A tryptophan sits in a surface loop of the target, a cupin domain-containing protein from Catenibacterium, followed in the chain by glycine, lysine and proline. Nearby lies a stretch rich in acidic residues. The binder is an antibody Fv whose heavy and light chains span both features.

Target sequence: MNYTLEDIKKQSPYPIGELNTAYAKYFVGNSYLYSINNQEVNISNVTFEPGCRNNWHIHHGAGQILLCTAGRGYYQEWGKPAQELNVGDTVYIAPEIKHWHGAAPESYFVHIAESVPNENASNEWLEAVDEEEYLKLK

Starting Fv: VH: EVQLVQSGAEVKKPGSSVKVSCKASGGTFSDVVISWVRQAPGQGLEWMGGIIPIEDTTNYAQKFQGRVTITADESTSTAYMELSSLRSEDTAVYYCARYDLRRLIIDSWGQGTLVTVSS VL: NFMLTQPHSVSESPGKTVTISCTRSSGSSGWSFVYWYQQRPGSAPTTVIYRSNKRPSGVPDRFSGSIDSSSNSASLTISGLKTEDEADYYCQSDGRRPFEMVFGGGTKLTVL

Co-folded model of the target and the binder:
Amino acid sequence: MNYTLEDIKKQSPYPIGELNTAYAKYFVGNSYLYSINNQEVNISNVTFEPGCRNNWHIHHGAGQILLCTAGRGYYQEWGKPAQELNVGDTVYIAPEIKHWHGAAPESYFVHIAESVPNENASNEWLEAVDEEEYLKLK
Amino acid sequence: EVQLVQSGAEVKKPGSSVKVSCKASGGTFSDVVISWVRQAPGQGLEWMGGIIPIEDTTNYAQKFQGRVTITADESTSTAYMELSSLRSEDTAVYYCARYDLRRLIIDSWGQGTLVTVSS
Amino acid sequence: NFMLTQPHSVSESPGKTVTISCTRSSGSSGWSFVYWYQQRPGSAPTTVIYRSNKRPSGVPDRFSGSIDSSSNSASLTISGLKTEDEADYYCQSDGRRPFEMVFGGGTKLTVL
């Protein structure tokens, strides 16, 4: 169940891309972004190193779709149990839902992210995911 | 508008248990947490625990772990909080509150249930 | 978990503005939402601010909430004070575990 860098390179058809420095203060660990498309629909390939996850946050004005393509990760809505994400899983993240997602503690995780541009859309970044609770997910 | 109606006041002896009910009307138990918060006389609000009725998922404050049991009956829209091994310092008003997981707001508080523990 | 500290009491005259602080202990990364509850004597609490700066339906716009990340604090501001605003006010934030609540100690607002 734990996937290495070499594993996800075989599983994912898209490049890892560049280190995510723009949003790094809202993440624990390193993630990477590769822009696949920015015409009409924004599509990116997102790679999380083992243990990497974003903070709790909310998307305003527009939702986001994740297509899980490599490795193993988690998605969690506030107040609900975390959901394990495996290759082939799809997650719709509705607007106004407090959530986070990221890699499993010892596995790489890769997903395609899709969103429709909306001039009134924004992200509201909140607290970090509690490390002790996160590590229980394994 | 959702209303939470709690069971009536109780007088208990030390060492016994109390079970307080919280019945919701005008709303569903879908995507909510039913939280239990108590307030000792002259004191502040203290979280005890909560339940997601649909998922039967509970969390308890460490202070009450082992003494509190929170349950829910979705068919009757009723949540229950049972506190065992009662002590005099458990004398308090016990509130239930309905937290809407979609809107991220407590949209209703119960009226409170006074539990008095005395010998 | 962290602790939330509020002043024990504040007072101000009708028509004036009061601000009640809520300071979080150090060690937290990022800000979770802060909630404010009003409790009159003998009554259950009611929500006056949710998600740090939003008012539920029916709460007057003279109530406002804010976050100051640099001082690790939140504030409830009540302008145009009325005698009916005299109550206890509690801040609350999400704790470390799912749906865990952390309350401040409460602030008694007196309107003289």

All structures and binding outcomes here are computed predictions, not measurements. Residues are numbered sequentially along each chain, without an antibody numbering scheme. Binder residues are labelled heavy or light, and each variant is compared with its parent, the best design up to that point.

In the starting model, the target's tryptophan loop, W78 to P81, meets the heavy chain and CDR-L3. The acidic stretch, from target E124 to E133, meets CDR-L1 and CDR-L3.

## Variant 1: light F33Y

The light F33Y mutation is predicted to be neutral for binding. The parent's phenylalanine, in CDR-L1, rests against target I58, E124 and L126. Tyrosine keeps these contacts and adds a hydrogen bond to E124. A new hydrogen bond need not bring a net gain, since both partners must give up bonds to water, and that may be the case here. The mutation is not kept.

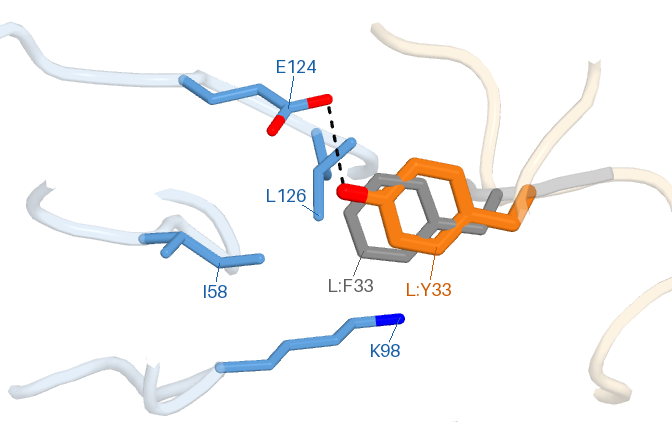
Light F33Y, with the old side chain in gray, the new one in orange, and target I58, K98, E124 and L126 in blue. In every panel, a dashed line is a polar contact in that particular model; the text goes by what most predictions agree on, which may be fewer bonds.

## Variant 2: heavy E55M and light W31L

Heavy E55M with light W31L reduces predicted engagement of the target. In the parent, heavy E55 of CDR-H2 only grazes target K80 and P81, while light W31 of CDR-L1 makes a main-chain hydrogen bond with the backbone of target E127. The variant cannot be placed reliably on the target, so its contacts are unknown. Losing a negative charge near a lysine could matter, as could reshaping CDR-L1, but the effects cannot be separated. The parent stays.

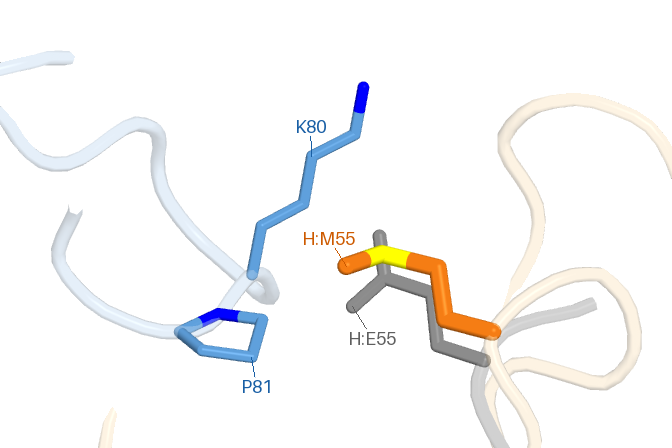
Heavy E55M beside target K80 and P81.

## Variant 3: light S29D and light R96Y

Light S29D and R96Y are predicted to make the Fv a far weaker binder than its parent. Before mutation, light S29 in CDR-L1 bonds backbone to backbone with target A128, and light R96 in CDR-L3 forms a salt bridge with target D130. No dependable model of the new complex emerges. The pair removes a positive charge and adds a negative one beside an acidic surface, so poorer charge complementarity is a reasonable inference. Both mutations are dropped.

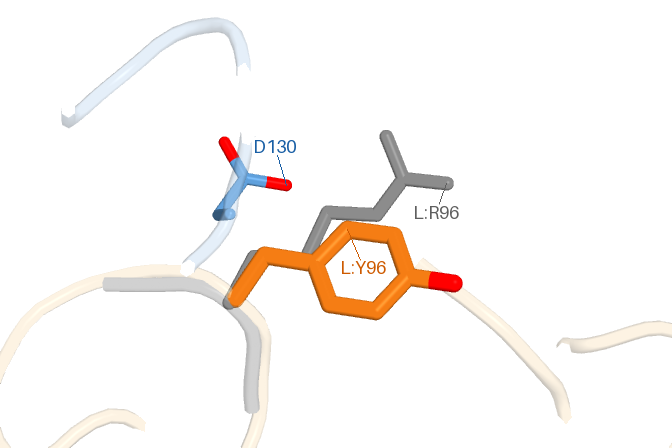
Light R96Y near target D130, with the variant superimposed on the parent's pose.

## Variant 4: light F33Y and light R97K

With light F33Y and R97K in place, the Fv is expected to underperform its parent. Light R97, in CDR-L3, originally lies against target E133, and light F33 against I58, E124 and L126. The variant's own contacts are uncertain. Because light F33Y alone is neutral, suspicion falls on the lysine or on the combination. Lysine preserves the charge, so arginine's longer reach or flat guanidinium group may be what is missed. Neither mutation is retained.

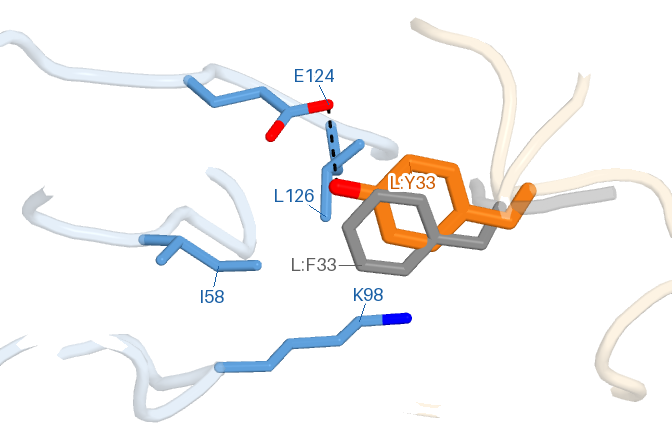
Light F33Y among target I58, K98, E124 and L126.

## Variant 5: light S29Y

Given light S29Y, predicted binding drops. The parent's hydrogen bond to target A128 uses only backbone atoms, which tyrosine also has, yet the variant finds no well-defined position on the target. A backbone contact can still depend on the side chain, and a bulky ring may disturb the loop shape that a small serine allows. The serine stays.

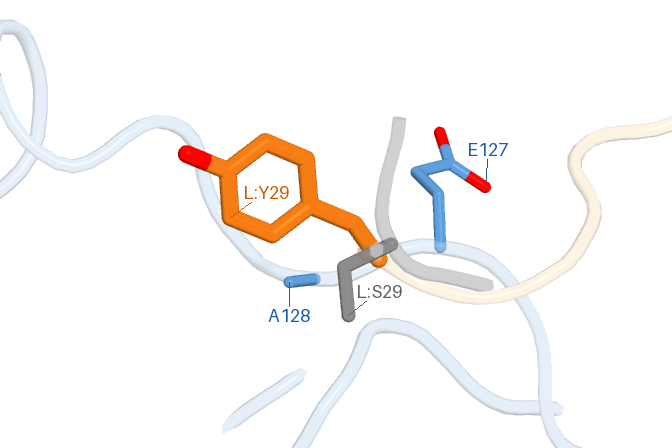
Light S29Y next to target E127 and A128.

## Variant 6: heavy L104Q and light F33Y

For heavy L104Q with light F33Y, computed binding is much lower. In the parent, heavy L104 of CDR-H3 makes only glancing contact with target I58, W78 and K98, and light F33 also meets I58. The new arrangement is unresolved. Since the tyrosine is tolerated alone, glutamine is the likelier cause, perhaps because a polar amide suits these largely nonpolar surroundings poorly, although a joint effect remains possible. The parent is unchanged.

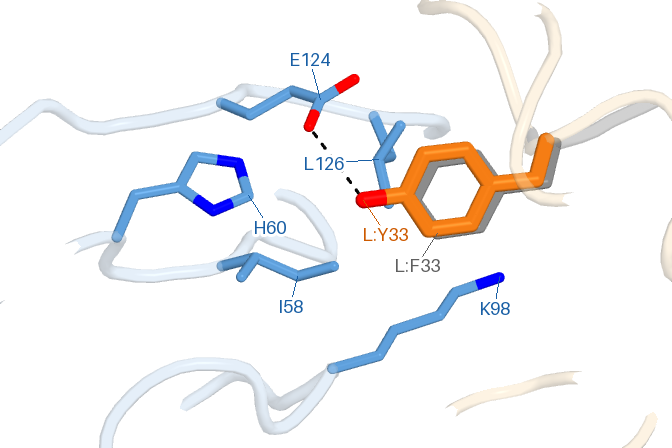
Light F33Y with target I58, H60, K98, E124 and L126.

## Variant 7: heavy E55D and light S29I

Heavy E55D and light S29I together hurt predicted binding severely. The first shortens an acidic side chain at the fringe of target K80 and P81. The second puts a branched hydrophobic residue where the backbone bonds to target A128. There is no trustworthy geometry for either replacement. The result agrees with a preference for serine at light position 29, but the heavy-chain mutation may contribute too. Both are discarded.

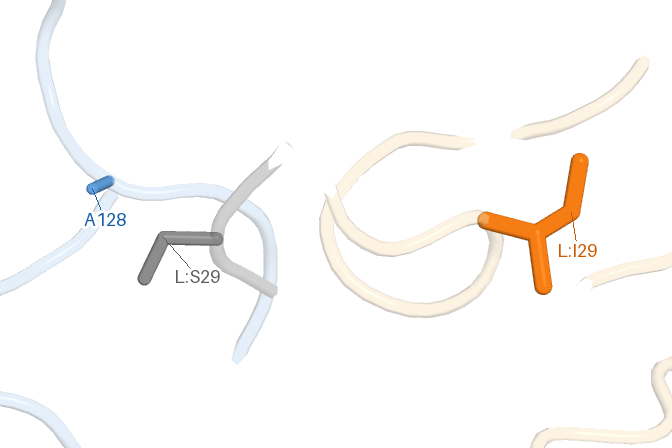
Light S29I near target A128, with the variant overlaid on the parent's pose.

## Variant 8: heavy L104G and light D94N

The modelled effect of heavy L104G with light D94N is a large reduction in target engagement. The parent's light D94, in CDR-L3, lies against target W78 and forms a salt bridge with K98, although it is also close to the like-charged E127. Asparagine would remove that repulsion and the salt bridge together, while glycine deletes the leucine side chain near the same W78 and K98. The complex is too uncertain to show which change matters more, and neither is kept.

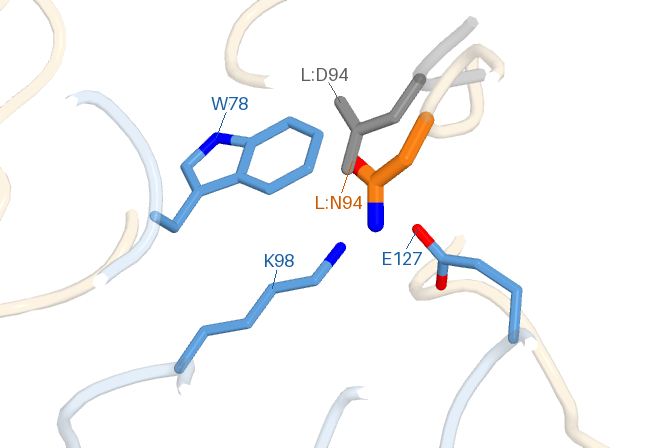
Light D94N with target W78, K98 and E127.

## Variant 9: light F33H and light D94G

Light F33H and D94G are expected to render the Fv far less able to bind. Histidine offers a smaller, more polar ring to the patch around target I58 and L126, and glycine removes the carboxylate that pairs with target K98. The new contacts cannot be assigned with confidence. Both variants lacking light D94 fare badly, which suggests that its salt bridge matters, though each carries another mutation. The parent stands.

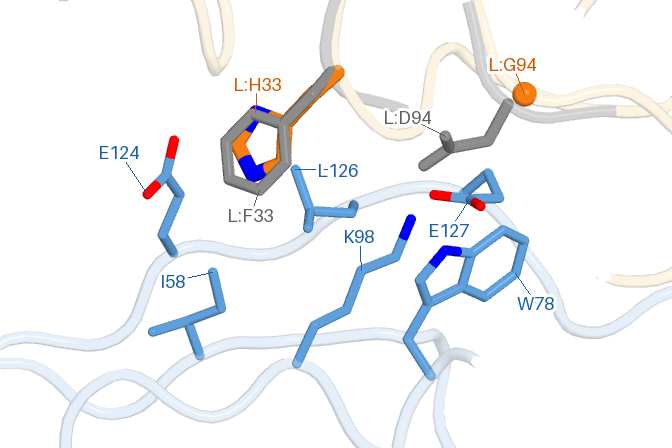
Light F33H and D94G, superimposed on the parent's pose, with target I58, W78, K98, E124, L126 and E127.

## Variant 10: heavy I52N and light F99G

With heavy I52N and light F99G in place, the Fv is predicted to outbind its parent by a wide margin. In CDR-H2, heavy I52 rests on target G79 and K80, whereas the asparagine hydrogen-bonds to the backbone of G79. In CDR-L3, light F99 also presses on G79, whereas the glycine only brushes W78 and G79. Elsewhere, heavy T57 gains contact with target P81, heavy L104 with K98, and light P98 with W56.

Having no side chain, target G79 presents mostly polar backbone. Giving it a hydrogen-bond partner and clearing bulk may let the whole loop settle more closely, although neither mutation can be credited alone. This variant becomes the parent.

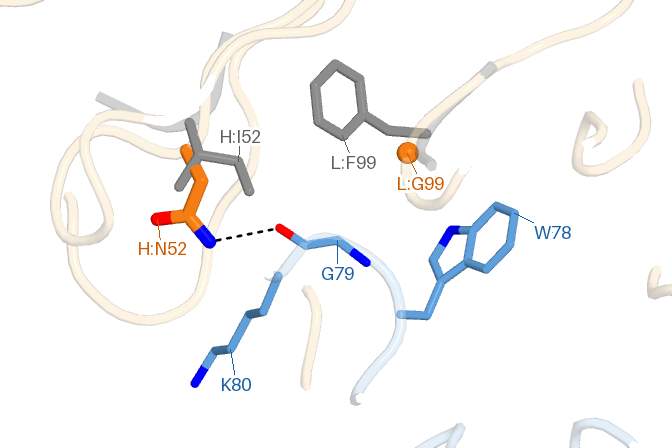
Heavy I52N and light F99G around target W78, G79 and K80.

## Variant 11: heavy S30R and light W31S

Given heavy S30R and light W31S, computed binding stays level. Heavy position 30, in CDR-H1, has no consistent contact with the target as either residue. In the current parent, light W31 only skims target L126 and E127, while serine lies against E127 and makes a backbone hydrogen bond with it. Meanwhile the bond between light S29 and target A128 is lost, so gain and loss may cancel. The mutations are not carried forward.

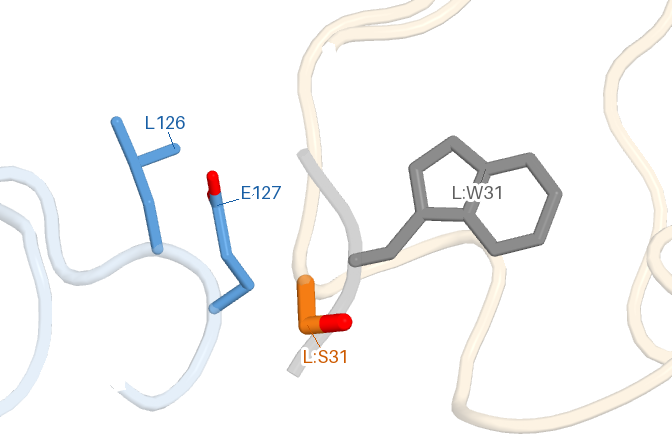
Light W31S beside target L126 and E127.

## Variant 12: light W31R and light F33L

For light W31R with F33L, predicted binding is higher. Arginine replaces the tryptophan's marginal contact with a main-chain hydrogen bond to the backbone of target E127. Leucine keeps the phenylalanine's contact with target L126 but gives up I58 and E124. Light S29 also loses its bond to target A128, and light S32 its contact with E127.

The contacts alone do not explain the gain. A positive charge near the acidic stretch may help, but the two mutations are not tested separately. Both pass into the new parent.

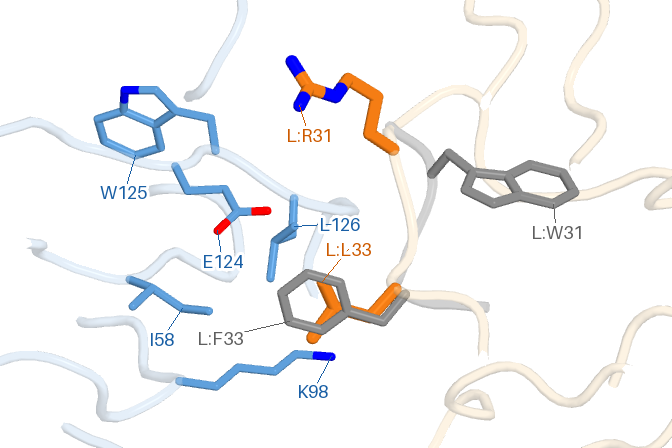
Light W31R and F33L with target I58, K98, E124, W125 and L126.

## Variant 13: heavy T57W and heavy Y99W

Heavy T57W and Y99W together are neutral for predicted binding. At heavy position 57, in CDR-H2, threonine touches only target P81, while tryptophan covers G79, K80 and P81. At heavy position 99, in CDR-H3, tryptophan turns the tyrosine's faint contact with target W78 into direct packing. The added contact brings no evident benefit, possibly because fitting such large rings has a cost of its own. The parent is retained.

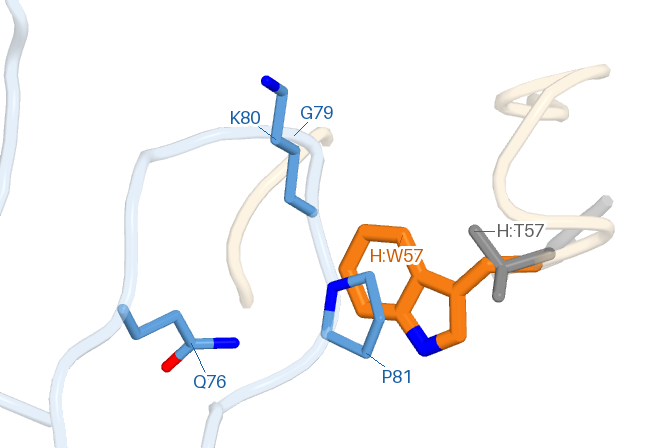
Heavy T57W with target Q76, G79, K80 and P81.

## Variant 14: heavy T57Y

Heavy T57Y improves modelled engagement of the target. Tyrosine extends the threonine's contact with target P81 across G79 and K80. Heavy E55 now rests against K80 as well, and light R51 in CDR-L2 gains a hydrogen bond to target H60 and a salt bridge with E124.

Aromatic rings pack well on proline and flat stretches of backbone, and the distant gains suggest a small shift in how the Fv sits. Tryptophan reaches the same residues in variant 13 without a gain, but that could reflect either its size or the accompanying mutation. The tyrosine variant becomes the parent.

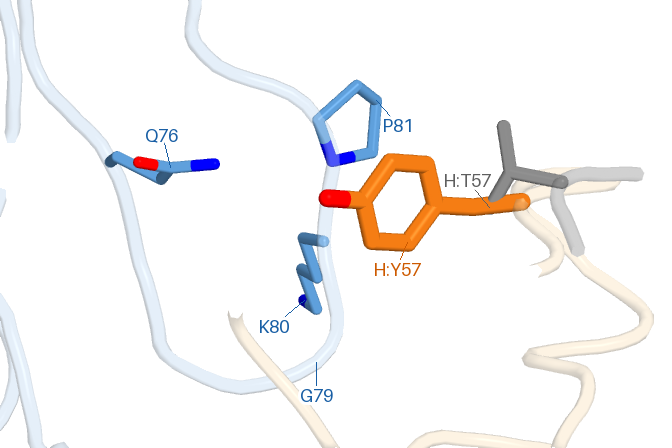
Heavy T57Y with target Q76, G79, K80 and P81.

## Variant 15: heavy Y99F and light P98Y

Heavy Y99F and light P98Y are predicted to leave the Fv a weaker binder. Heavy position 99 scarcely reaches target W78 with either ring. In CDR-L3, light P98 fits against target W56, Q76 and W78, whereas tyrosine lies on G79 and K80 and hydrogen-bonds to the G79 backbone.

Heavy L101 gains contact with target G79, but heavy Y57 loses it. The hydrogen bond from light R51 to target H60 and the salt bridge from light R96 to target D130 also disappear. Replacing the rigid proline is the more plausible cause, though it is not isolated. Neither mutation is kept.

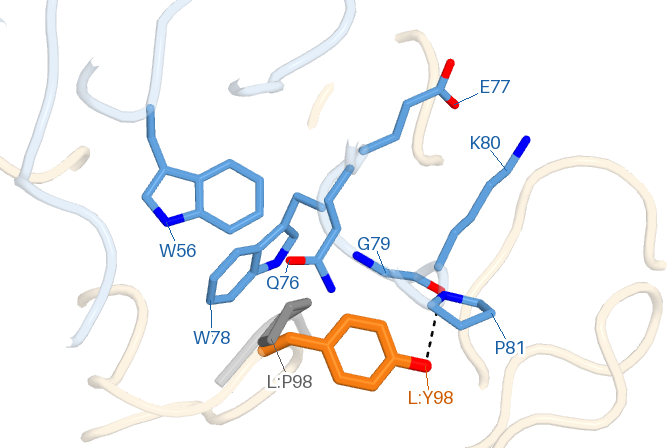
Light P98Y with target W56, Q76, E77, W78, G79, K80 and P81.

## The resulting design

The best design overall is variant 14, which carries heavy I52N and T57Y with light W31R, F33L and F99G. It is predicted to bind far better than the starting Fv, and its interface is modelled with confidence.

Final Fv: VH: EVQLVQSGAEVKKPGSSVKVSCKASGGTFSDVVISWVRQAPGQGLEWMGGINPIEDYTNYAQKFQGRVTITADESTSTAYMELSSLRSEDTAVYYCARYDLRRLIIDSWGQGTLVTVSS VL: NFMLTQPHSVSESPGKTVTISCTRSSGSSGRSLVYWYQQRPGSAPTTVIYRSNKRPSGVPDRFSGSIDSSSNSASLTISGLKTEDEADYYCQSDGRRPGEMVFGGGTKLTVL

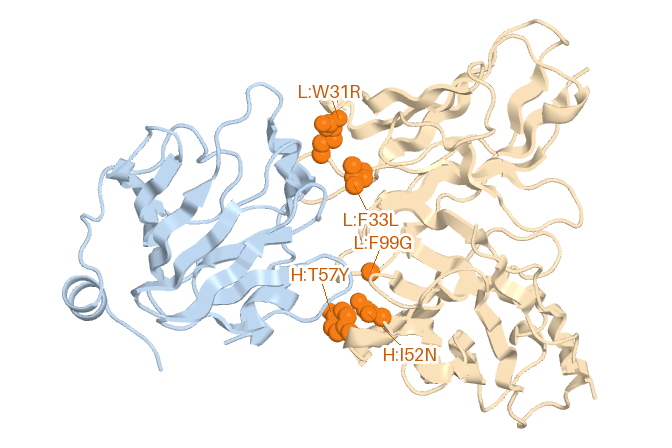
The whole final complex, with the target in pale blue, the binder in pale orange and the side chains that differ from the start as orange spheres.

At the target's W78 to P81 loop, the predictions favor a small hydrogen-bonding residue at heavy position 52 together with glycine at light position 99, and a tyrosine at heavy position 57. Heavy L101 and light P98 supply nonpolar contact with target W78, heavy L104 meets target I58 and K98, and light L33 covers target L126.

Around this core they favor complementary charge. Heavy D31 and light D94 pair with target K80 and K98, respectively. Arginines face the target's acids: light R51 at E96 and E124, light R96 at D130 and E132, and light R97 at E133. A further arginine at light position 31 is favored in combination with light L33.

The predictions argue against a bulky residue at light position 29. With less certainty, because the evidence comes from paired mutations, they also argue against removing the charge of light D94, exchanging the CDR-L3 arginines, replacing light P98, or putting a polar or very small residue in place of heavy L104.